User: The target is a bacterial NUDIX domain-containing protein.

Target sequence: MLRIRSVEQVKTVEVVVRGILVHKDRILLTHKKGATNTFLPGGHIDFGEPARTALTREIKEELGVTVEVKDFLGVVEHSWEDEKGLNHEINLIFRMECEDLYAPKAPVPHESHLEFLWQRVDDLTSVKLEPSALIELLPRWLRQKPNTGWGSTVE

Starting minibinder sequence: NKQEIKDIAESFRQALKNGGSHLGFHPNITWETYFGDEVETPEEKELGKKAFELFLEYRAAVEEGSPEAKELEKQINETFDELIALAQ

Structure prediction before any mutation:
């Protein structure tokens, strides 16, 4: 009797860029409508795309504005399980600036499934910021910018 | 704080142009997140909370196709006008 051979799907570690934008002690966060969590704006890096370029592109897609990508702050590894199974991503965290984005004026999203909000940096837990490591890291980075190296052969 | 309250009002008024489609969707966030420290007195806080509660009713009415949506939109704008008038 022949067994049907199953094909196991290859899982990959995703690499994403995220931006920290602060105005008047508030940080710009986003979430999918109806979700209980929040996250930093950003998204996946395309093949061949420099990480900083990816962040600028993602913000333009999500908010219709051009940000200036500044210091690299660090990396947050994140894993979670959802209906599609286990997920694993590496988050590259940059500071960014944009004069057109300022608290407390909620930005109008260019992607209809998202909402953006200005959350107090001293209360990231109430909005379930993910990856949860950021809840402690963000205030620390904002008080004392880390001396974190960034190198690239594709910029 | 009057300019900041005007900015908050503009956020909600922009949302009224699209049926409330981009604000107020986080299930655990209350009106305080949107109005923050910008509403200081008890009267300002009451108006901010009222505006947010009306906005949620408005969005539900739009989703249902209810004729109440038009009256709710009017009440939201009036509430923001009152809040702006109180602001320093």
């Amino acid at each position: 009797m022949l067994r049907i051979r199953s094909v196991e799907q290859v899982k990959t570690v995703e690499v994403v860029v995220r931006g920290i934008l602060v105005h008047k002690d508030r940080i710009l966060l986003t979430h999918k409508k109806g979700a209980t969590n929040t996250f930093l704006p950003g998204g996946h890096i395309d093949f061949g795309e420099p990480a900083r370029t990816a962040l600028t592109r993602e913000i333009k897609e999500e908010l219709g504005v051009t940000v200036e990508v500044k210091d690299f702050l660090g990396v947050v590894e994140h894993s979670w399980e959802d209906e599609k199974g286990l997920n694993h991503e590496i988050n590259l965290i940059f500071r960014m600036e944009c004069e057109d984005l300022y608290a407390p004026k909620a930005p109008v999203p260019h992607e209809s499934h998202l909402e953006f909000l200005w959350q107090r940096v001293d209360d990231l837990t109430s909005v379930k910021l993910e990856p949860s490591a950021l809840i402690e890291l963000l205030p620390r980075w904002l008080r004392q910018k880390p001396n974190t190296g960034w190198g690239s052969t594709v910029e | 704080n009057k300019q900041e309250i005007k900015d908050i009002a503009e956020s909600f008024r922009q949302a009224l142009k699209n049926g409330g489609s981009h604000l107020g969707f986080h299930p655990n966030i209350t009106w305080e997140t949107y109005f923050g420290d910008e509403v200081e007195t008890p009267e300002e806080k009451e108006l901010g909370k009222k505006a947010f509660e009306l906005f949620l009713e408005y969005r539900a009415a739009v989703e249902e196709g209810s004729p109440e949506a038009k009256e709710l939109e009017k009440q939201i704008n009036e509430t923001f006008d009152e809040l702006i008038a109180l602001a320093q």

Model: All structures and outcomes here come from computer prediction, so real binding may differ.

User: The first trial changes binder isoleucine 29 to threonine. The isoleucine, in a loop, rests against the target's Leu117 and Val127. Does this disrupt association?

Model: Yes, association is predicted to be severely disrupted, so the starting design remains the parent, the design on which the next substitution is made. The variant has no reliable placement on the target. Threonine is smaller and more polar, and this parent may depend on the hydrophobic contact.

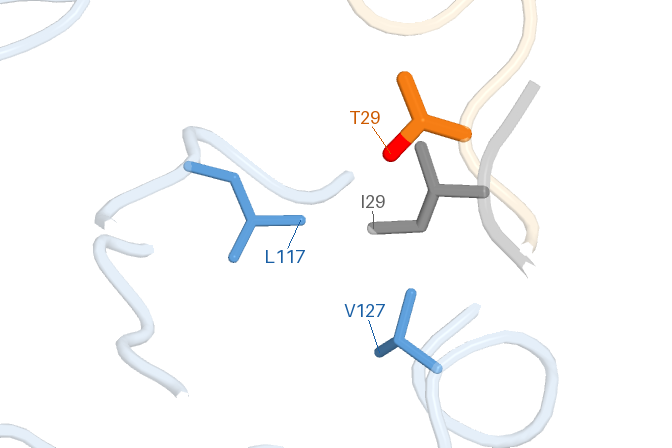
Isoleucine 29 to threonine near target Leu117 and Val127, with the old side chain gray, the new one orange and target residues blue. In every panel, a dashed line is a polar contact in that particular model; the description keeps to bonds found in a majority of the models.

User: In the same loop, Phe25 lies against target Lys33, and its backbone hydrogen-bonds to target Gly34 and Glu115. Does phenylalanine 25 to glutamine damage the interface?

Model: No, it likely benefits binding, and this variant becomes the parent. Gln25 keeps all those contacts, although binder Pro27 loses touch with target Gly34. The contacts don't explain the gain, but a polar amide may suit the charged surroundings better than an aromatic ring.

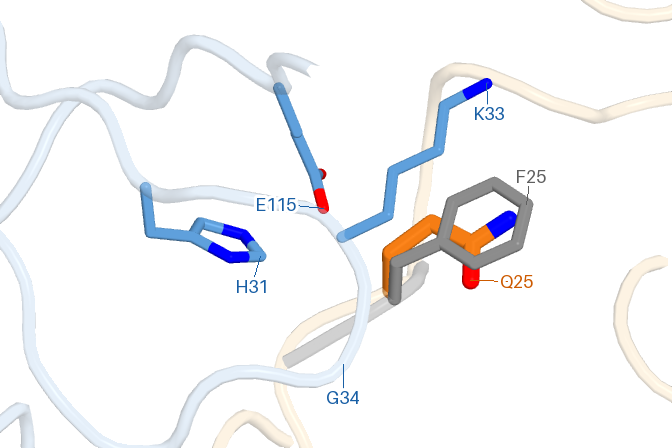
Phenylalanine 25 to glutamine, with target His31, Lys33, Gly34 and Glu115.

User: With Gln25 in place, binder Ile29 still touches target Leu117 and Val127. Does isoleucine 29 to threonine now give tighter or looser binding?

Model: Tighter, according to the prediction, so Thr29 is carried forward. It only grazes those two residues, and the binder's Gln25 loses its bond to target Gly34. However, new hydrogen bonds join the binder's His26 backbone to target Glu115, and binder Asn28 to the target's Ser126 backbone. Gln25 may let the loop settle differently, which would explain why one substitution has opposite effects in two parents.

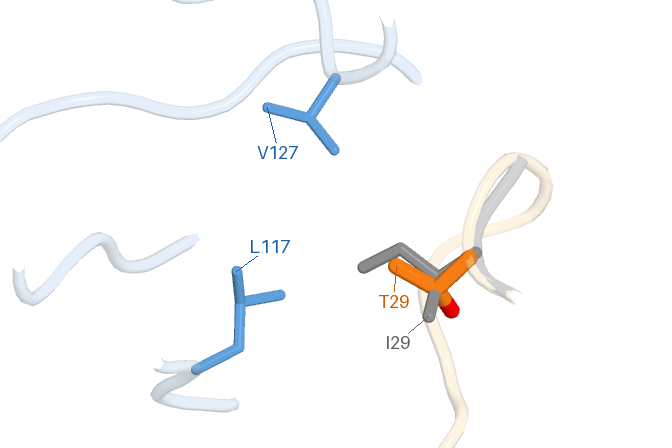
Isoleucine 29 to threonine, with target Leu117 and Val127.

User: Binder Glu4, in the first helix, and Glu38, in a loop, each form a salt bridge with target Lys24 and touch target Pro104. Is glutamate 4 to leucine plus glutamate 38 to lysine an upgrade?

Model: No, it is a large predicted downgrade, and the parent stays. No dependable binding arrangement emerges. Removing both negative charges and adding a positive one near the target's lysine is plausibly unfavorable, though neither substitution can be blamed individually.

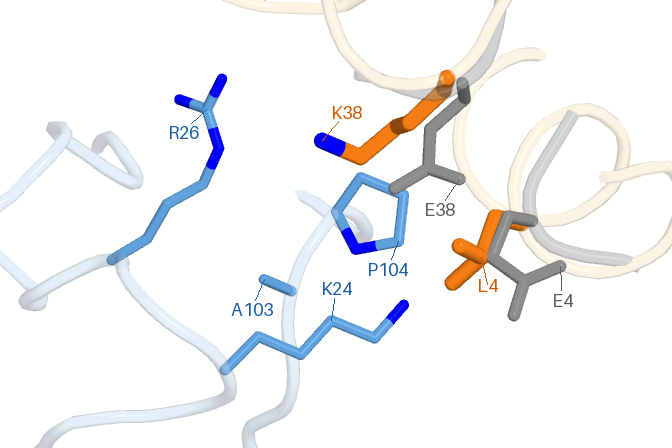
Glutamate 4 to leucine and glutamate 38 to lysine, overlaid on the parent's pose, with target Lys24, Arg26 and Pro104.

User: The binder's loop residue His22 sits against target Val108 and Pro109. Does histidine 22 to glycine disrupt association?

Model: Yes, predicted association is weaker, so His22 stays. Gly22 merely brushes target Lys33, Pro109 and Glu115. The binder also loses the hydrogen bonds from its Ser21 backbone to target Lys33 and from its His26 backbone to target Glu115. Without a side chain here, the loop probably has less support and more freedom to shift.

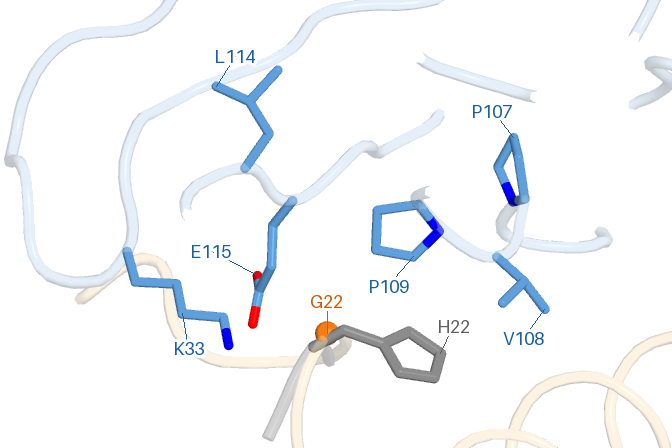
Histidine 22 to glycine, with target Lys33, Val108, Pro109 and Glu115.

User: Binder Asn28, further along that loop, hydrogen-bonds to the backbone of target Ser126. Does asparagine 28 to isoleucine harm the interface?

Model: Yes, binding likely suffers greatly, and the parent is kept. Ile28 leans on target Lys128 instead. The binder's Gln25 and Pro27 regain contact with target Gly34, while its Ser21 loses a hydrogen bond to target Lys33. A branched hydrophobic side chain may fit this polar spot poorly and displace the loop.

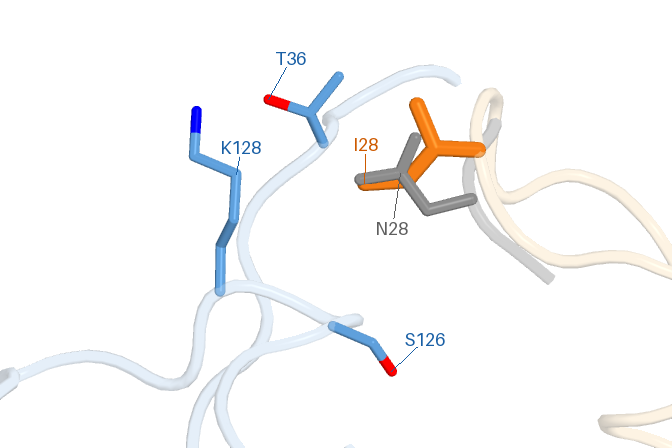
Asparagine 28 to isoleucine, with target Thr36, Ser126 and Lys128.

User: The next trial combines serine 11 to glycine with glutamate 38 to tyrosine. Ser11, in the binder's first helix, touches target Ala106 and hydrogen-bonds to its backbone, while Glu38 meets target Lys24 and Pro104. Is binding tighter or looser?

Model: It is predicted to be tighter, and both substitutions enter the parent. Gly11 makes little contact with target Lys105 and Ala106. Tyr38 gives up the salt bridge, but hydrogen-bonds to target Arg26 and still touches Pro104. Binder Glu10 and Leu23 now reach target Lys105 and Ala106 respectively, while the binder's Thr33 backbone loses a bond to target Arg26. Glycine may allow a closer approach, and tyrosine offers both a ring and a hydroxyl, but their contributions cannot be separated.

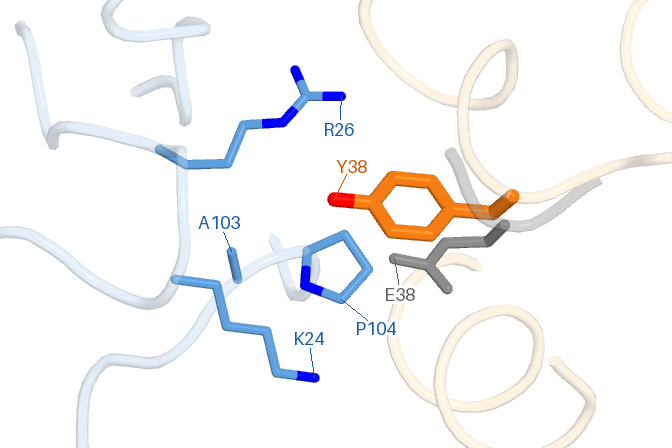
Glutamate 38 to tyrosine, with target Lys24, Arg26 and Pro104.

User: Binder Glu4 still pairs with target Lys24 and touches Pro104. Binder Asp37, in a loop, lies against target Arg26 and forms salt bridges with it and Arg120. Is glutamate 4 to arginine plus aspartate 37 to glutamate an improvement?

Model: No, the prediction is a steep decline, so neither is kept. The binder's position becomes uncertain. Arg4 could repel the target's lysine, and the longer Glu37 could fit the target's arginines poorly despite keeping its charge. Either or both may be responsible.

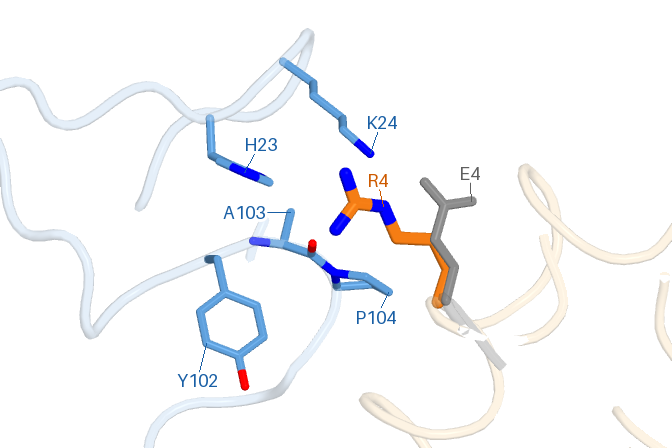
Glutamate 4 to arginine, overlaid on the parent's pose, with target Lys24 and Pro104.

User: In this parent, His22 contacts target Pro109. Does histidine 22 to asparagine disrupt association?

Model: No, predicted association is essentially unaffected, and the parent stays. Asn22 keeps the contact with target Pro109, and binder Tyr38 gains packing against target Arg26. A modest polar side chain seems to supply the support that glycine cannot.

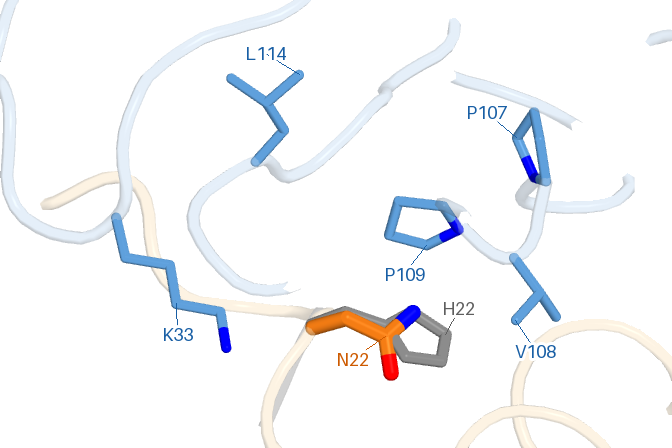
Histidine 22 to asparagine, with target Val108 and Pro109.

User: The neighboring loop residue, Ser21, hydrogen-bonds to target Lys33 through both backbone and side chain. Does serine 21 to glutamine damage the interface?

Model: No, binding likely holds, though without a gain the parent keeps Ser21. Gln21 loses the hydrogen bonds and hardly reaches the lysine. Those bonds appear dispensable, perhaps because water can replace them.

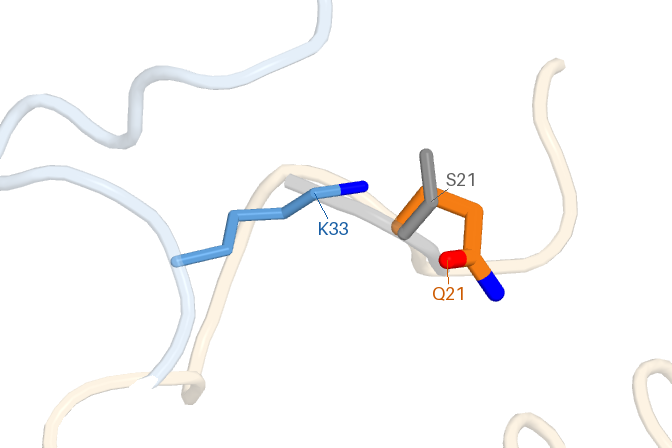
Serine 21 to glutamine, with target Lys33.

User: Binder His26 nestles against target His31, Thr36 and Val127. It hydrogen-bonds to the target's Thr36 backbone, and its own backbone bonds to target Glu115. Does histidine 26 to tyrosine tighten or loosen binding?

Model: Predicted binding is far looser, so His26 stays. Tyr26 retains those contacts, adds target Ala35, Asn37 and Thr38, and hydrogen-bonds to the target's Val127 backbone. Binder Asn28, meanwhile, loses its bond to target Ser126. The contact changes don't readily explain so large a drop. The bigger ring may crowd a site that fits histidine, so touching more residues need not mean a better fit.

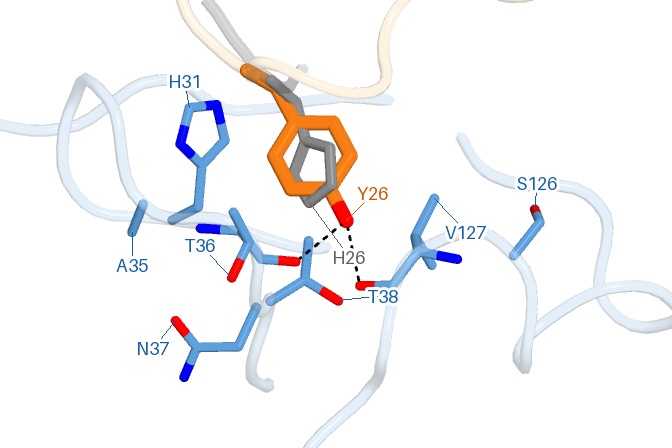
Histidine 26 to tyrosine, with target His31, Thr36, Asn37, Thr38 and Val127.

User: Binder Glu4 meets target Lys24 and Pro104, and binder Ser21 bonds to target Lys33. Is glutamate 4 to glutamine plus serine 21 to proline an upgrade?

Model: No, it is a predicted downgrade, and the parent is unchanged. Gln4 still touches target Pro104 but has no salt bridge, and Pro21 scarcely contacts target Lys33. Since glutamine at 21 sheds the same hydrogen bonds harmlessly, the likelier causes are the lost charge at 4 or proline's constraint on the loop.

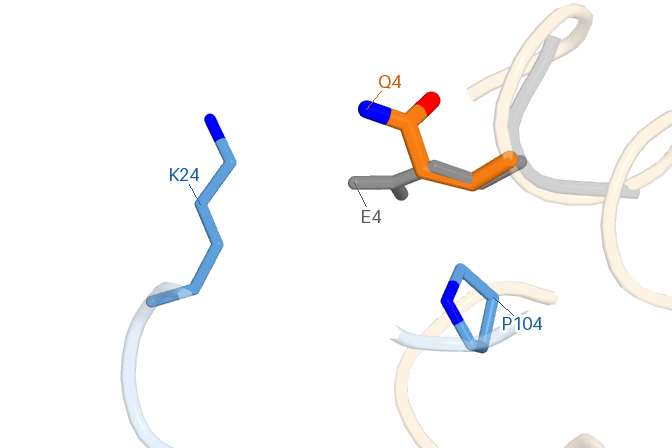
Glutamate 4 to glutamine, with target Lys24 and Pro104.

User: In the binder's first helix, Glu4 has those same contacts, and Gly11 skims target Lys105 and Ala106. Does glutamate 4 to leucine with glycine 11 to tryptophan disrupt association?

Model: Yes, it is expected to disrupt it badly, and both are discarded. No convincing complex is predicted. Leucine cannot form the salt bridge, and tryptophan may be too bulky where the helix passes the target's loop. This trial cannot distinguish those effects.

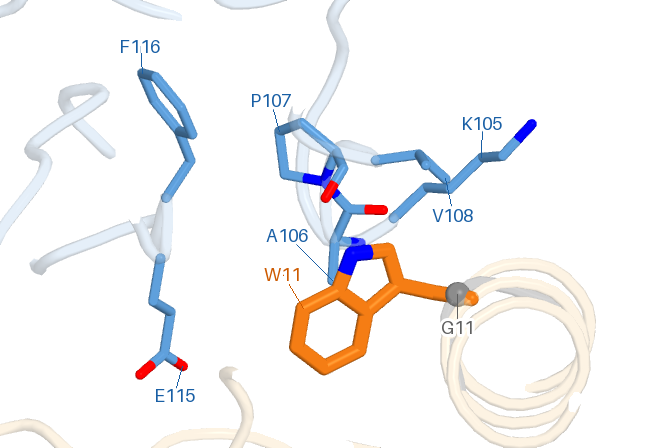
Glycine 11 to tryptophan, overlaid on the parent's pose, with target Lys105, Ala106 and Val108.

User: Binder His22 still rests on target Pro109. Does histidine 22 to phenylalanine hurt the interface?

Model: Yes, binding likely suffers heavily, so the parent stands. Phe22 moves to target Glu115, packing against it and bonding to it through the backbone. Binder Ser21 also bonds to that glutamate, and binder Asn28 packs against target Ser126. The binder's Asp7, Glu10 and Gln14 lose contact with target Tyr102, Lys105 and Val108 respectively. The larger, nonpolar ring seems to shift the binder at the expense of its first helix.

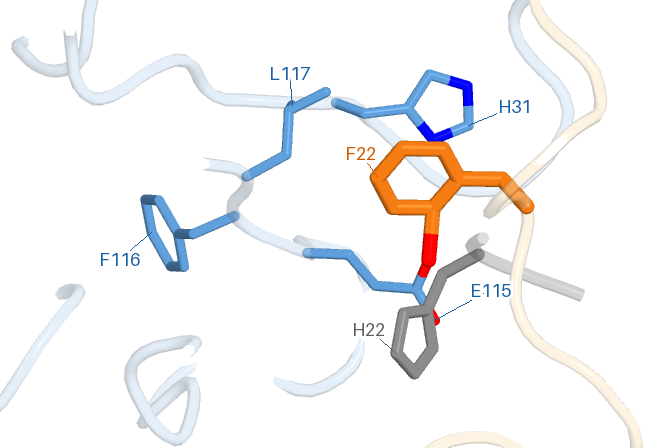
Histidine 22 to phenylalanine, with the parent overlaid on the new pose, near target His31, Glu115 and Phe116.

User: Binder Asn28 hydrogen-bonds to the target's Ser126 backbone. Does asparagine 28 to glutamine bind more tightly or more loosely than the parent?

Model: Neither; it is predicted to bind about as well, and Asn28 stays. Gln28 loses the bond and only lightly touches target Thr36 and Ser126, while binder Tyr38 gains packing against target Arg26. Isoleucine's penalty therefore probably reflects its shape or hydrophobicity more than the missing bond.

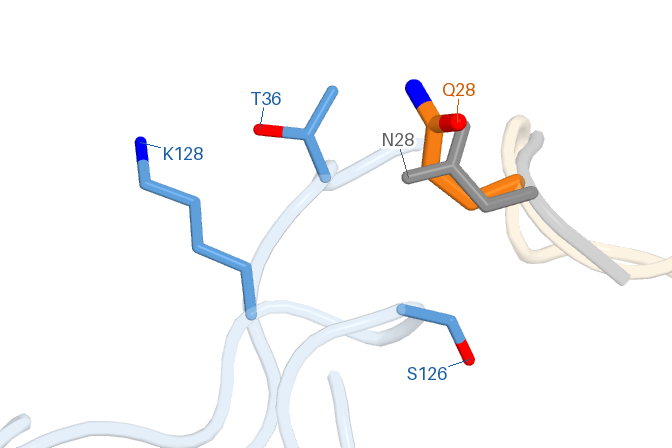
Asparagine 28 to glutamine, with target Thr36, Ser126 and Lys128.

User: Glu10, in the binder's first helix, lies against target Lys105. Is glutamate 10 to alanine an upgrade?

Model: No, it is more of a predicted sidegrade, so the parent remains. Ala10 still touches the lysine, suggesting that this contact needs neither a long side chain nor a negative charge.

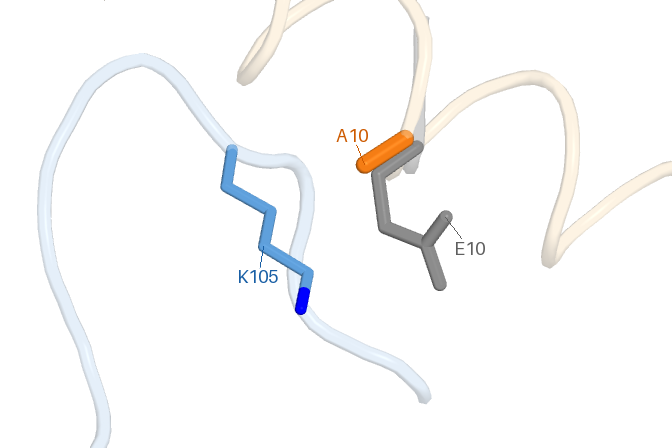
Glutamate 10 to alanine, with target Lys105.

User: Which design is best overall?

Model: The last parent, which carries serine 11 to glycine, phenylalanine 25 to glutamine, isoleucine 29 to threonine and glutamate 38 to tyrosine. Its interface is confidently modelled, and its predicted binding is far better than the starting design's.

Final sequence: NKQEIKDIAEGFRQALKNGGSHLGQHPNTTWETYFGDYVETPEEKELGKKAFELFLEYRAAVEEGSPEAKELEKQINETFDELIALAQ

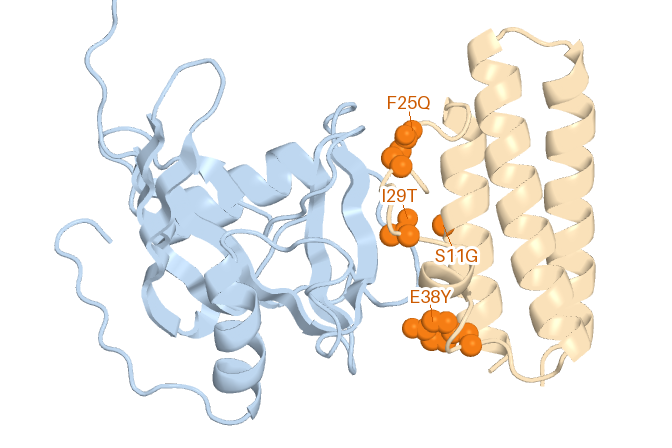
The final complex, with the target pale blue, the binder pale orange and side chains that differ from the start as orange spheres.

User: What does this target want from a binder?

Model: The predictions favor a central loop whose backbone at binder positions 24 to 26 hydrogen-bonds to target Glu115, with His26 fitted among target His31, Thr36 and Val127. They favor glutamine at 25, threonine at 29 once that glutamine is present, histidine or asparagine at 22, and an amide at 28. Positions 10 and 21 appear more tolerant.

Alongside the loop, they favor binder Glu4 facing target Lys24, Asp37 facing target Arg26 and Arg120, and Gly11 together with Tyr38, although these preferences rest on paired substitutions. Every variant lacking Glu4 fares worse, but each carries a second change.

The predictions argue against tyrosine at 26, glycine or phenylalanine at 22 and isoleucine at 28. Less certainly, they also disfavor bulk at 11, proline at 21 and positive charges facing target Lys24.